Client: The target is a Candida glabrata protein, or possibly one domain of it, encoded on chromosome K of strain CBS138.

Its sequence: MGLFSKEPKIENNRANRKKCWESRDKFFSCLDKNDILKPSDGVSKCKAENQQYETDCVSSWVKYFNEKRIVDFKREQMLKQVEEQNAKLSK

My starting minibinder, 89 residues long: SLREVWIEKLRRLAEYYEKSPEGPKLNLDDIMMILMEALAEAAKEAGGEEAEELAAIFRAIMLQISLEAEASGKKPTMREVVEEVIRRL

This is the structural model for those sequences.
Amino acid sequence: MGLFSKEPKIENNRANRKKCWESRDKFFSCLDKNDILKPSDGVSKCKAENQQYETDCVSSWVKYFNEKRIVDFKREQMLKQVEEQNAKLSK
Amino acid sequence: SLREVWIEKLRRLAEYYEKSPEGPKLNLDDIMMILMEALAEAAKEAGGEEAEELAAIFRAIMLQISLEAEASGKKPTMREVVEEVIRRL
């Protein structure tokens, strides 16, 4: 087990951060088109996009963005439920 | 303590970006990407179960701050994020 079994080191600079979120956006867009919430569920359907995303992003960035996606969706779902309940009450 | 060491590391990052022309240009994702990697490197350097447990606490707080900022439309600075993490520890 050596350095040769690891992804290339990605420096945390503006150019590399931009490259990462661009690949993230392509992968997440593929997930959206396929109605997949959890990124781990989409690694097969969106294989190429996921591979590029994990290549362009440091693992801590991938972890952060994946968790944020799931929590953002749940928050949006909760807000829609509140809006639907408020609409019923106003009728 | 490990907590105190990591708090100091985050404060030094905040100080650096306050003095940098890059600091005002950082969006929320930039800030979180910088902090998440710094935290991951600190956890790897320290090693062990205590470091991993502490890193999980920091990550959870940072994620909550990120989501709150996004929901409110606020654009916090690196300093504001770091101090809020520390406040919630």

Where do they meet?

Consultant: At a mostly helical site, where the target's aromatic W21, W61, Y64 and F65 lie among basic R14, R17, R24, K63 and K68 and acidic E67 and D72. Every structure and outcome we discuss is computed, not measured.

Client: Each step mutates the baseline, the best binder so far. First comes E22K/E37K/A71Q. Loop residue E22 forms a salt bridge with target R14, E37 in helix 2 hydrogen-bonds to target N12, and A71 in helix 3 grazes target R75. Does this favour or disfavour binding?

Consultant: It strongly disfavours predicted binding, and no reliable pose emerges. Turning two acids into lysines near a basic surface may cause repulsion, but no single mutation can be blamed.

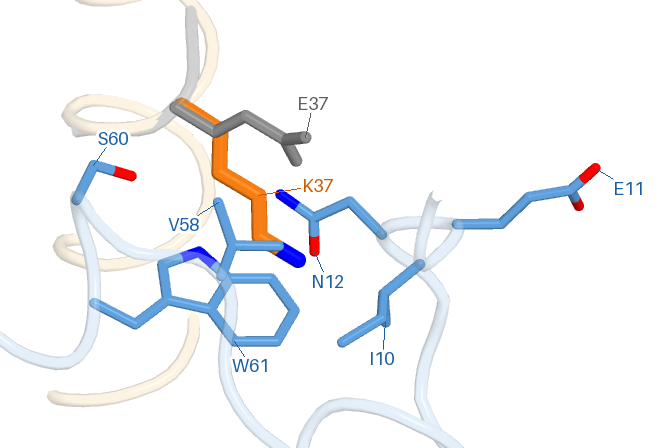
E37K overlaid on the earlier pose near target N12 and W61, with the old side chain gray, the new one orange and target residues blue. In every panel, a dashed line is a polar contact in that particular model; the text goes by what most predictions agree on, which may be fewer bonds.

Client: Loop residue K25 just brushes target R14. Would K25D tighten or loosen the grip?

Consultant: Tighten it, the prediction says, so K25D enters the baseline. D25 makes a backbone hydrogen bond with target R14, and binder E22 pairs with target R17, though binder D29 loses its salt bridge to target K68. An acid probably suits these arginines better than a lysine does.

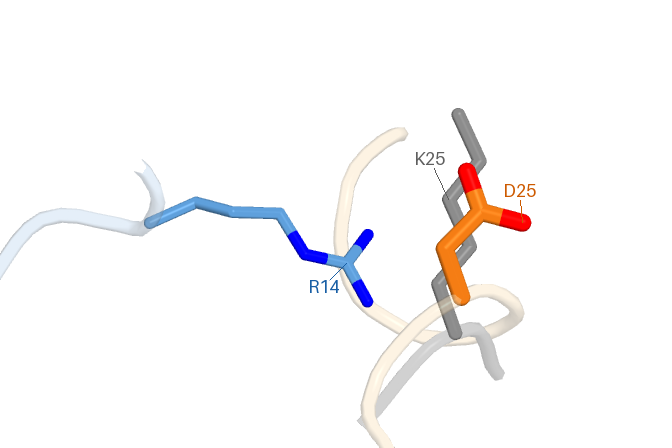
K25D beside target R14.

Client: M33 in helix 2 nestles among target R17, C20, W21, W61 and F65, with a backbone hydrogen bond to W61. Does M33D make the binder stick better?

Consultant: No, predicted binding is far worse, with no dependable placement. Burying a charge in this largely aromatic pocket is probably costly.

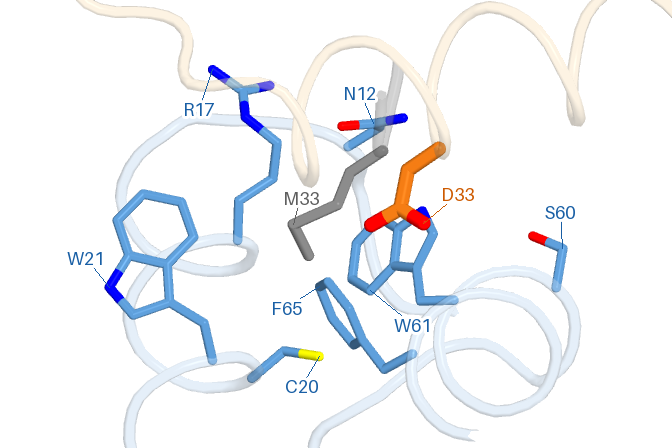
M33D overlaid on the earlier pose among target W21, W61 and F65.

Client: D30 in helix 2 forms salt bridges with target R14 and R17 and rests against target W21. True or false: D30Y would outperform the baseline.

Consultant: False, it is expected to bind far worse, and its pose is uncertain. The charge goes, but the larger problem may be fitting a bulky ring here.

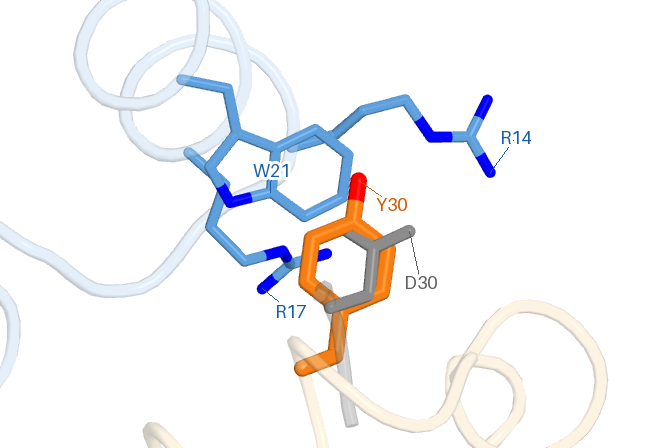
D30Y with target R14, R17 and W21.

Client: How does E22W/N27A/M32W affect binding? In the loop, E22 pairs with target R17 and N27 skims target W21, while M32 in helix 2 leans on target Y64.

Consultant: It heavily disfavours modelled binding, leaving no convincing complex. Two large rings or the lost acid could be responsible, but their effects can't be separated.

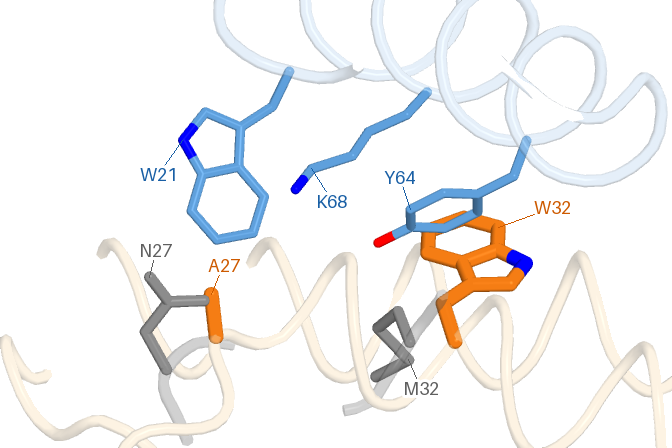
M32W and N27A overlaid on the earlier pose near target W21, Y64 and K68.

Client: E70 in helix 3 has a salt bridge to target K68. Would E70G tighten or loosen the grip?

Consultant: Neither, likely, as predicted binding is about level. Glycine makes no lasting contact, which suggests that this bridge adds little. The baseline stays.

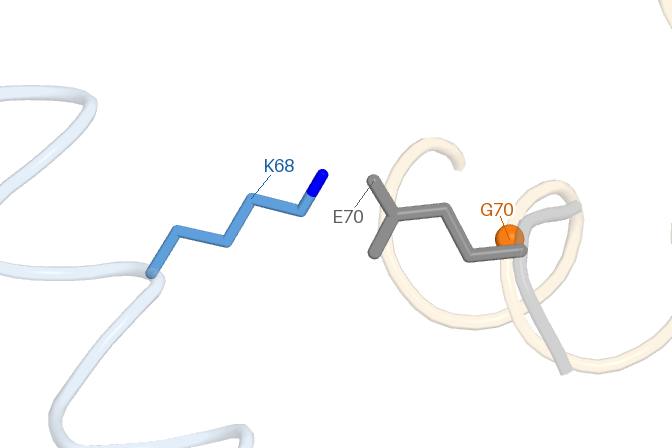
E70G beside target K68.

Client: L67 in helix 3 lies against target K68, V71 and D72. Does L67A help the binder stick?

Consultant: No, computed binding stays roughly where it is. Alanine only grazes target V71, D72 and R75, so a large hydrophobic side chain seems optional here.

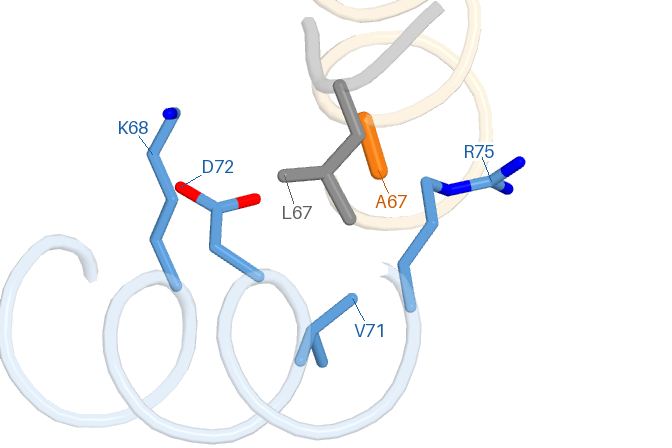
L67A with target K68, V71, D72 and R75.

Client: In helix 2, D29 pairs with target R24 and touches target W21 and F65, I34 meets target R17, and M36 meets target Y64. True or false: D29F/I34L/M36R would beat the baseline.

Consultant: False, it is predicted to fall far short, with no trustworthy pose. Removing an acid and adding an arginine may suit this basic site poorly, though none of the three is isolated.

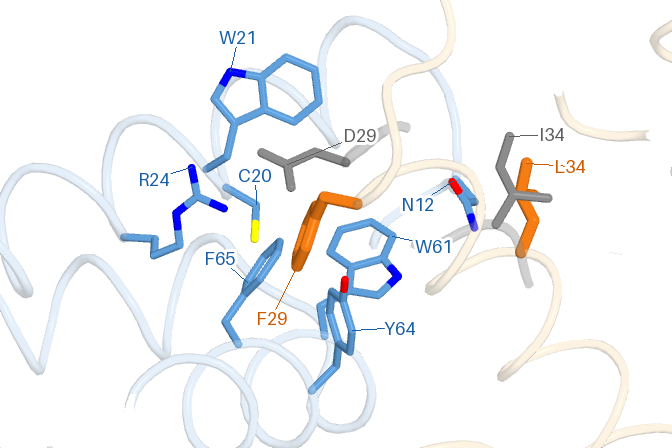
D29F and I34L overlaid on the earlier pose near target W21, R24 and F65.

Client: Back in the loop, E22 pairs with target R17. Is E22L favourable for binding?

Consultant: It is unfavourable in the prediction. Leucine finds no steady partner, although binder D29 regains its bridge to target K68. The loop probably benefits from negative charge near the target's arginines.

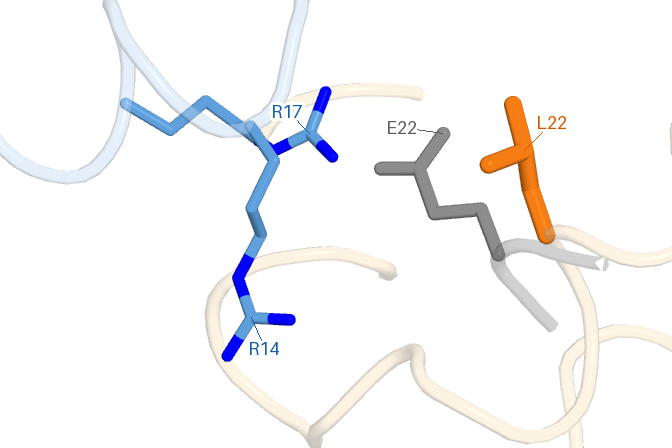
E22L near target R14 and R17.

Client: M33 occupies the pocket lined by target W21, W61 and F65. Would M33F tighten the hold or loosen it?

Consultant: Loosen it greatly, by prediction, with no clear docking position. Since aspartate also fares badly, I infer that the pocket needs methionine's flexible shape as well as its nonpolar character.

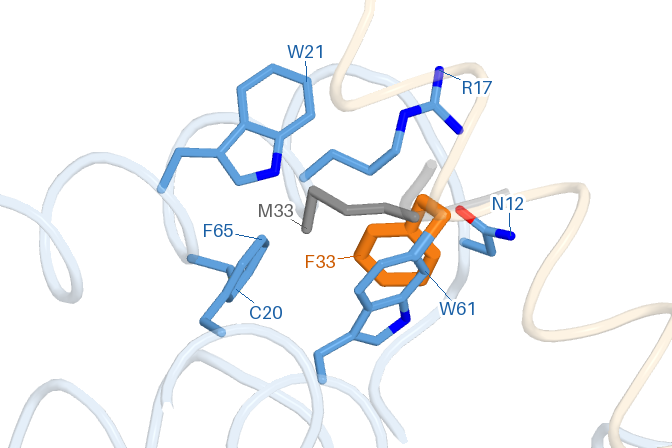
M33F among target C20, W21, W61 and F65.

Client: Loop residue D25 has its backbone hydrogen bond with target R14. Does the binder stick better with D25S?

Consultant: No, modelled binding worsens. Serine hardly reaches target R14, and some helix 3 contacts fade. Aspartate beats both lysine and serine, so the negative charge itself appears useful.

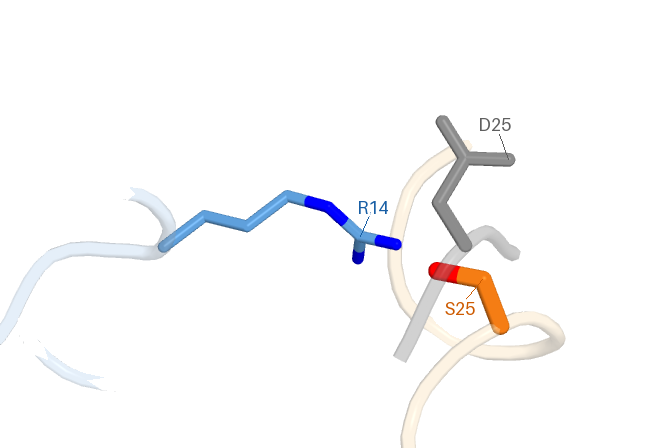
D25S beside target R14.

Client: Loop residue N27 brushes target W21, while in the helices M32 rests on target Y64 and E70 pairs with target K68. True or false: N27R/M32Q/E70D would outperform the baseline.

Consultant: False, it is expected to underperform. All three keep their partners, R27 more closely, but binder L63 loses target Y64 and binder S66 loses a hydrogen bond to target K68. Helix 3 may sit less well, though which mutation causes that is unclear.

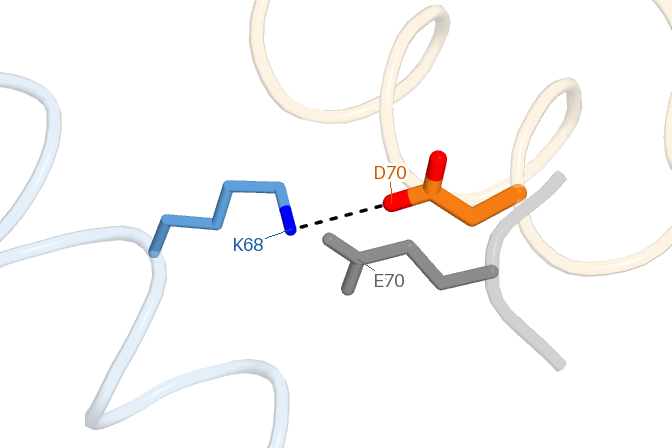
E70D beside target K68.

Client: M36 in helix 2 sits against target Y64. Does M36Y favour or disfavour binding?

Consultant: It favours predicted binding and joins K25D in the baseline. Y36 lies against target K63 and Y64 and hydrogen-bonds to target E67. Binder D29 and E37 gain hydrogen bonds to target Y64 and W61 respectively, while a few other contacts lapse. Tyrosine probably helps by combining a broad ring with a polar tip.

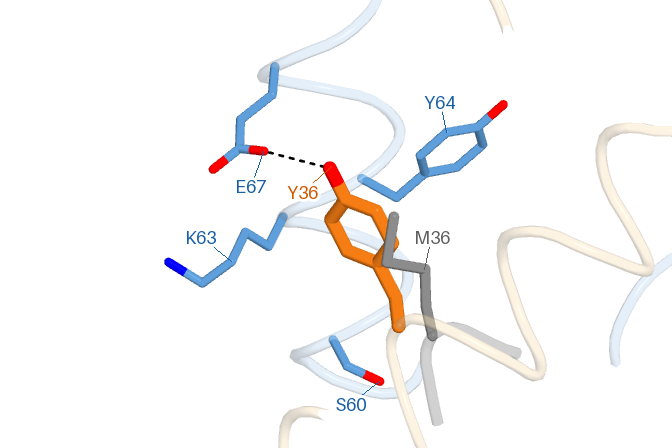
M36Y with target S60, K63, Y64 and E67.

Client: Would E22D, shortening the loop acid that pairs with target R17, tighten or loosen the grip?

Consultant: Likely neither, going by the prediction. D22 holds no steady contact, yet unlike leucine it carries no evident cost. Charge may matter more here than that particular salt bridge.

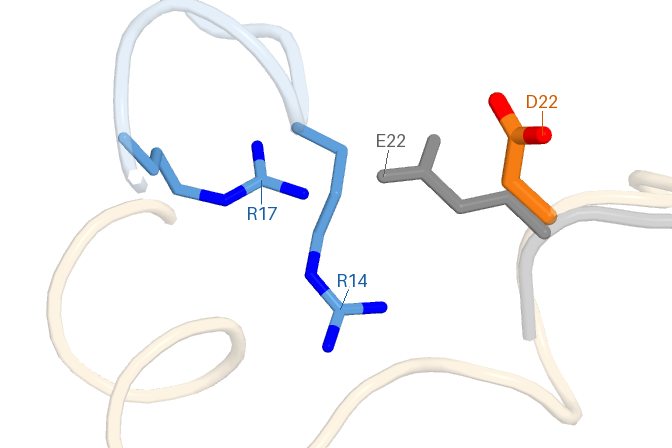
E22D near target R14 and R17.

Client: S66 in helix 3 hydrogen-bonds to target Y64. Does S66Y make the binder stick better?

Consultant: No, expected binding is much the same. Y66 touches target K68 and hydrogen-bonds to target D72, but binder L63 loses target E67 and K68. The gains and losses may cancel.

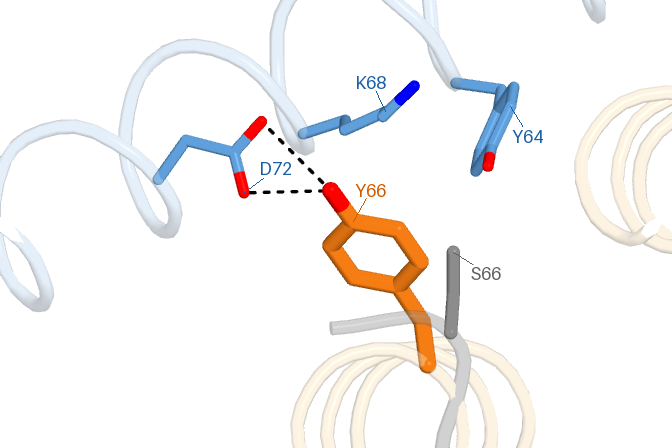
S66Y with target Y64, K68 and D72.

Client: Loop residue N27 now rests against target W21. True or false: N27L would beat the baseline.

Consultant: False, the two are predicted to tie. Leucine meets the same ring, apparently offering little that asparagine doesn't.

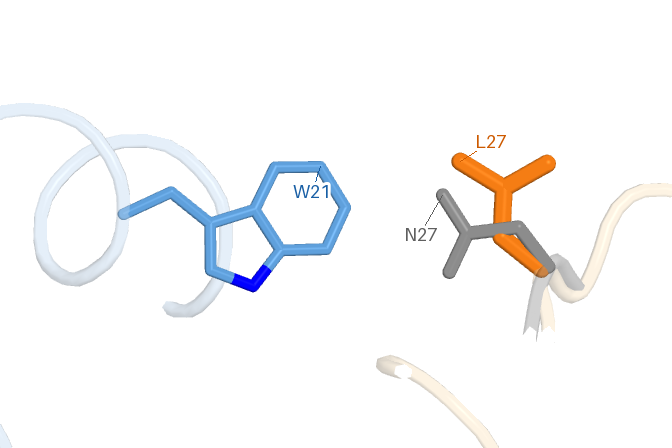
N27L beside target W21.

Client: R59 in helix 3 touches the like-charged target K63 and forms a salt bridge with target E67. Does R59Y favour or disfavour binding?

Consultant: It does neither, as modelled. Tyrosine keeps the contact with target K63, and removing a repulsion may offset losing the bridge.

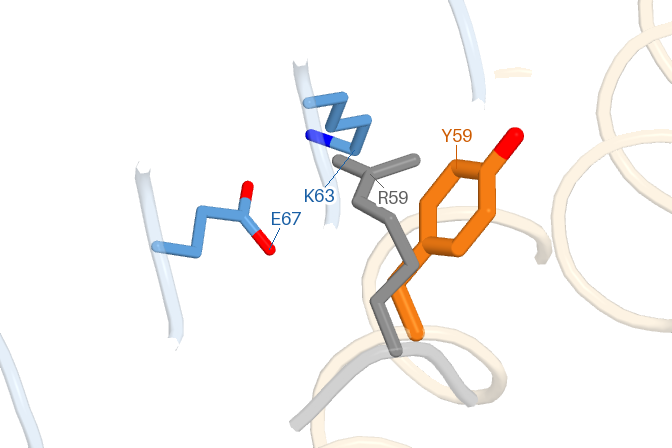
R59Y with target K63 and E67.

Client: V5 in helix 1 has no stable target contact, D30 in helix 2 pairs with target R17 and touches target W21, and L67 in helix 3 meets target V71 and R75. Would V5S/D30S/L67Q tighten or loosen the grip?

Consultant: Tighten it, by prediction, so all three are kept. S5 stays off the interface, S30 hydrogen-bonds to target R17, and Q67 touches target V71 and hydrogen-bonds to target D72. These bonds may outweigh losses such as binder M33's backbone bond to target W61, but no mutation earns the credit alone.

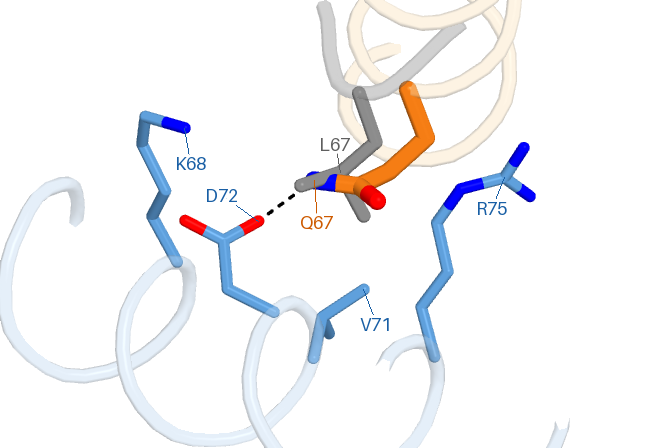
L67Q with target K68, V71, D72 and R75.

Client: Which design is best overall?

Consultant: The one carrying V5S/K25D/D30S/M36Y/L67Q. It is predicted to bind far better than the start, with a confidently modelled interface in which binder D25 forms a salt bridge with target R14.

Its sequence: SLRESWIEKLRRLAEYYEKSPEGPDLNLDSIMMILYEALAEAAKEAGGEEAEELAAIFRAIMLQISQEAEASGKKPTMREVVEEVIRRL

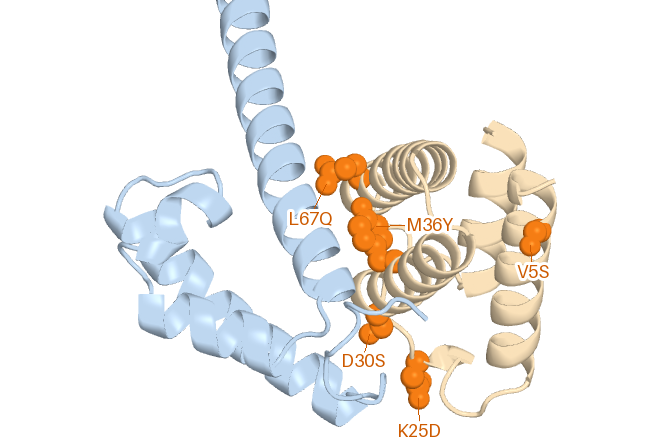
The final complex, with the target pale blue, the binder pale orange and side chains that differ from the start as orange spheres.

Client: What does this target want from a binder?

Consultant: The predictions favour an interface centred on helix 2, with flexible M33 in the pocket of target W21, W61 and F65, and Y36 spanning target K63, Y64 and E67. They also favour acids at binder positions 22 and 25, facing target R17 and R14, and a small polar residue at 30. Binder D29, M32 and E37 make further contacts, but change only in combinations, so their individual worth is uncertain. Helix 3 looks more forgiving, tolerating single mutations at 59, 66, 67 and 70.

The predictions argue against an acid or a rigid ring at binder position 33, a bulky aromatic at 30, and stripping negative charge from the loop.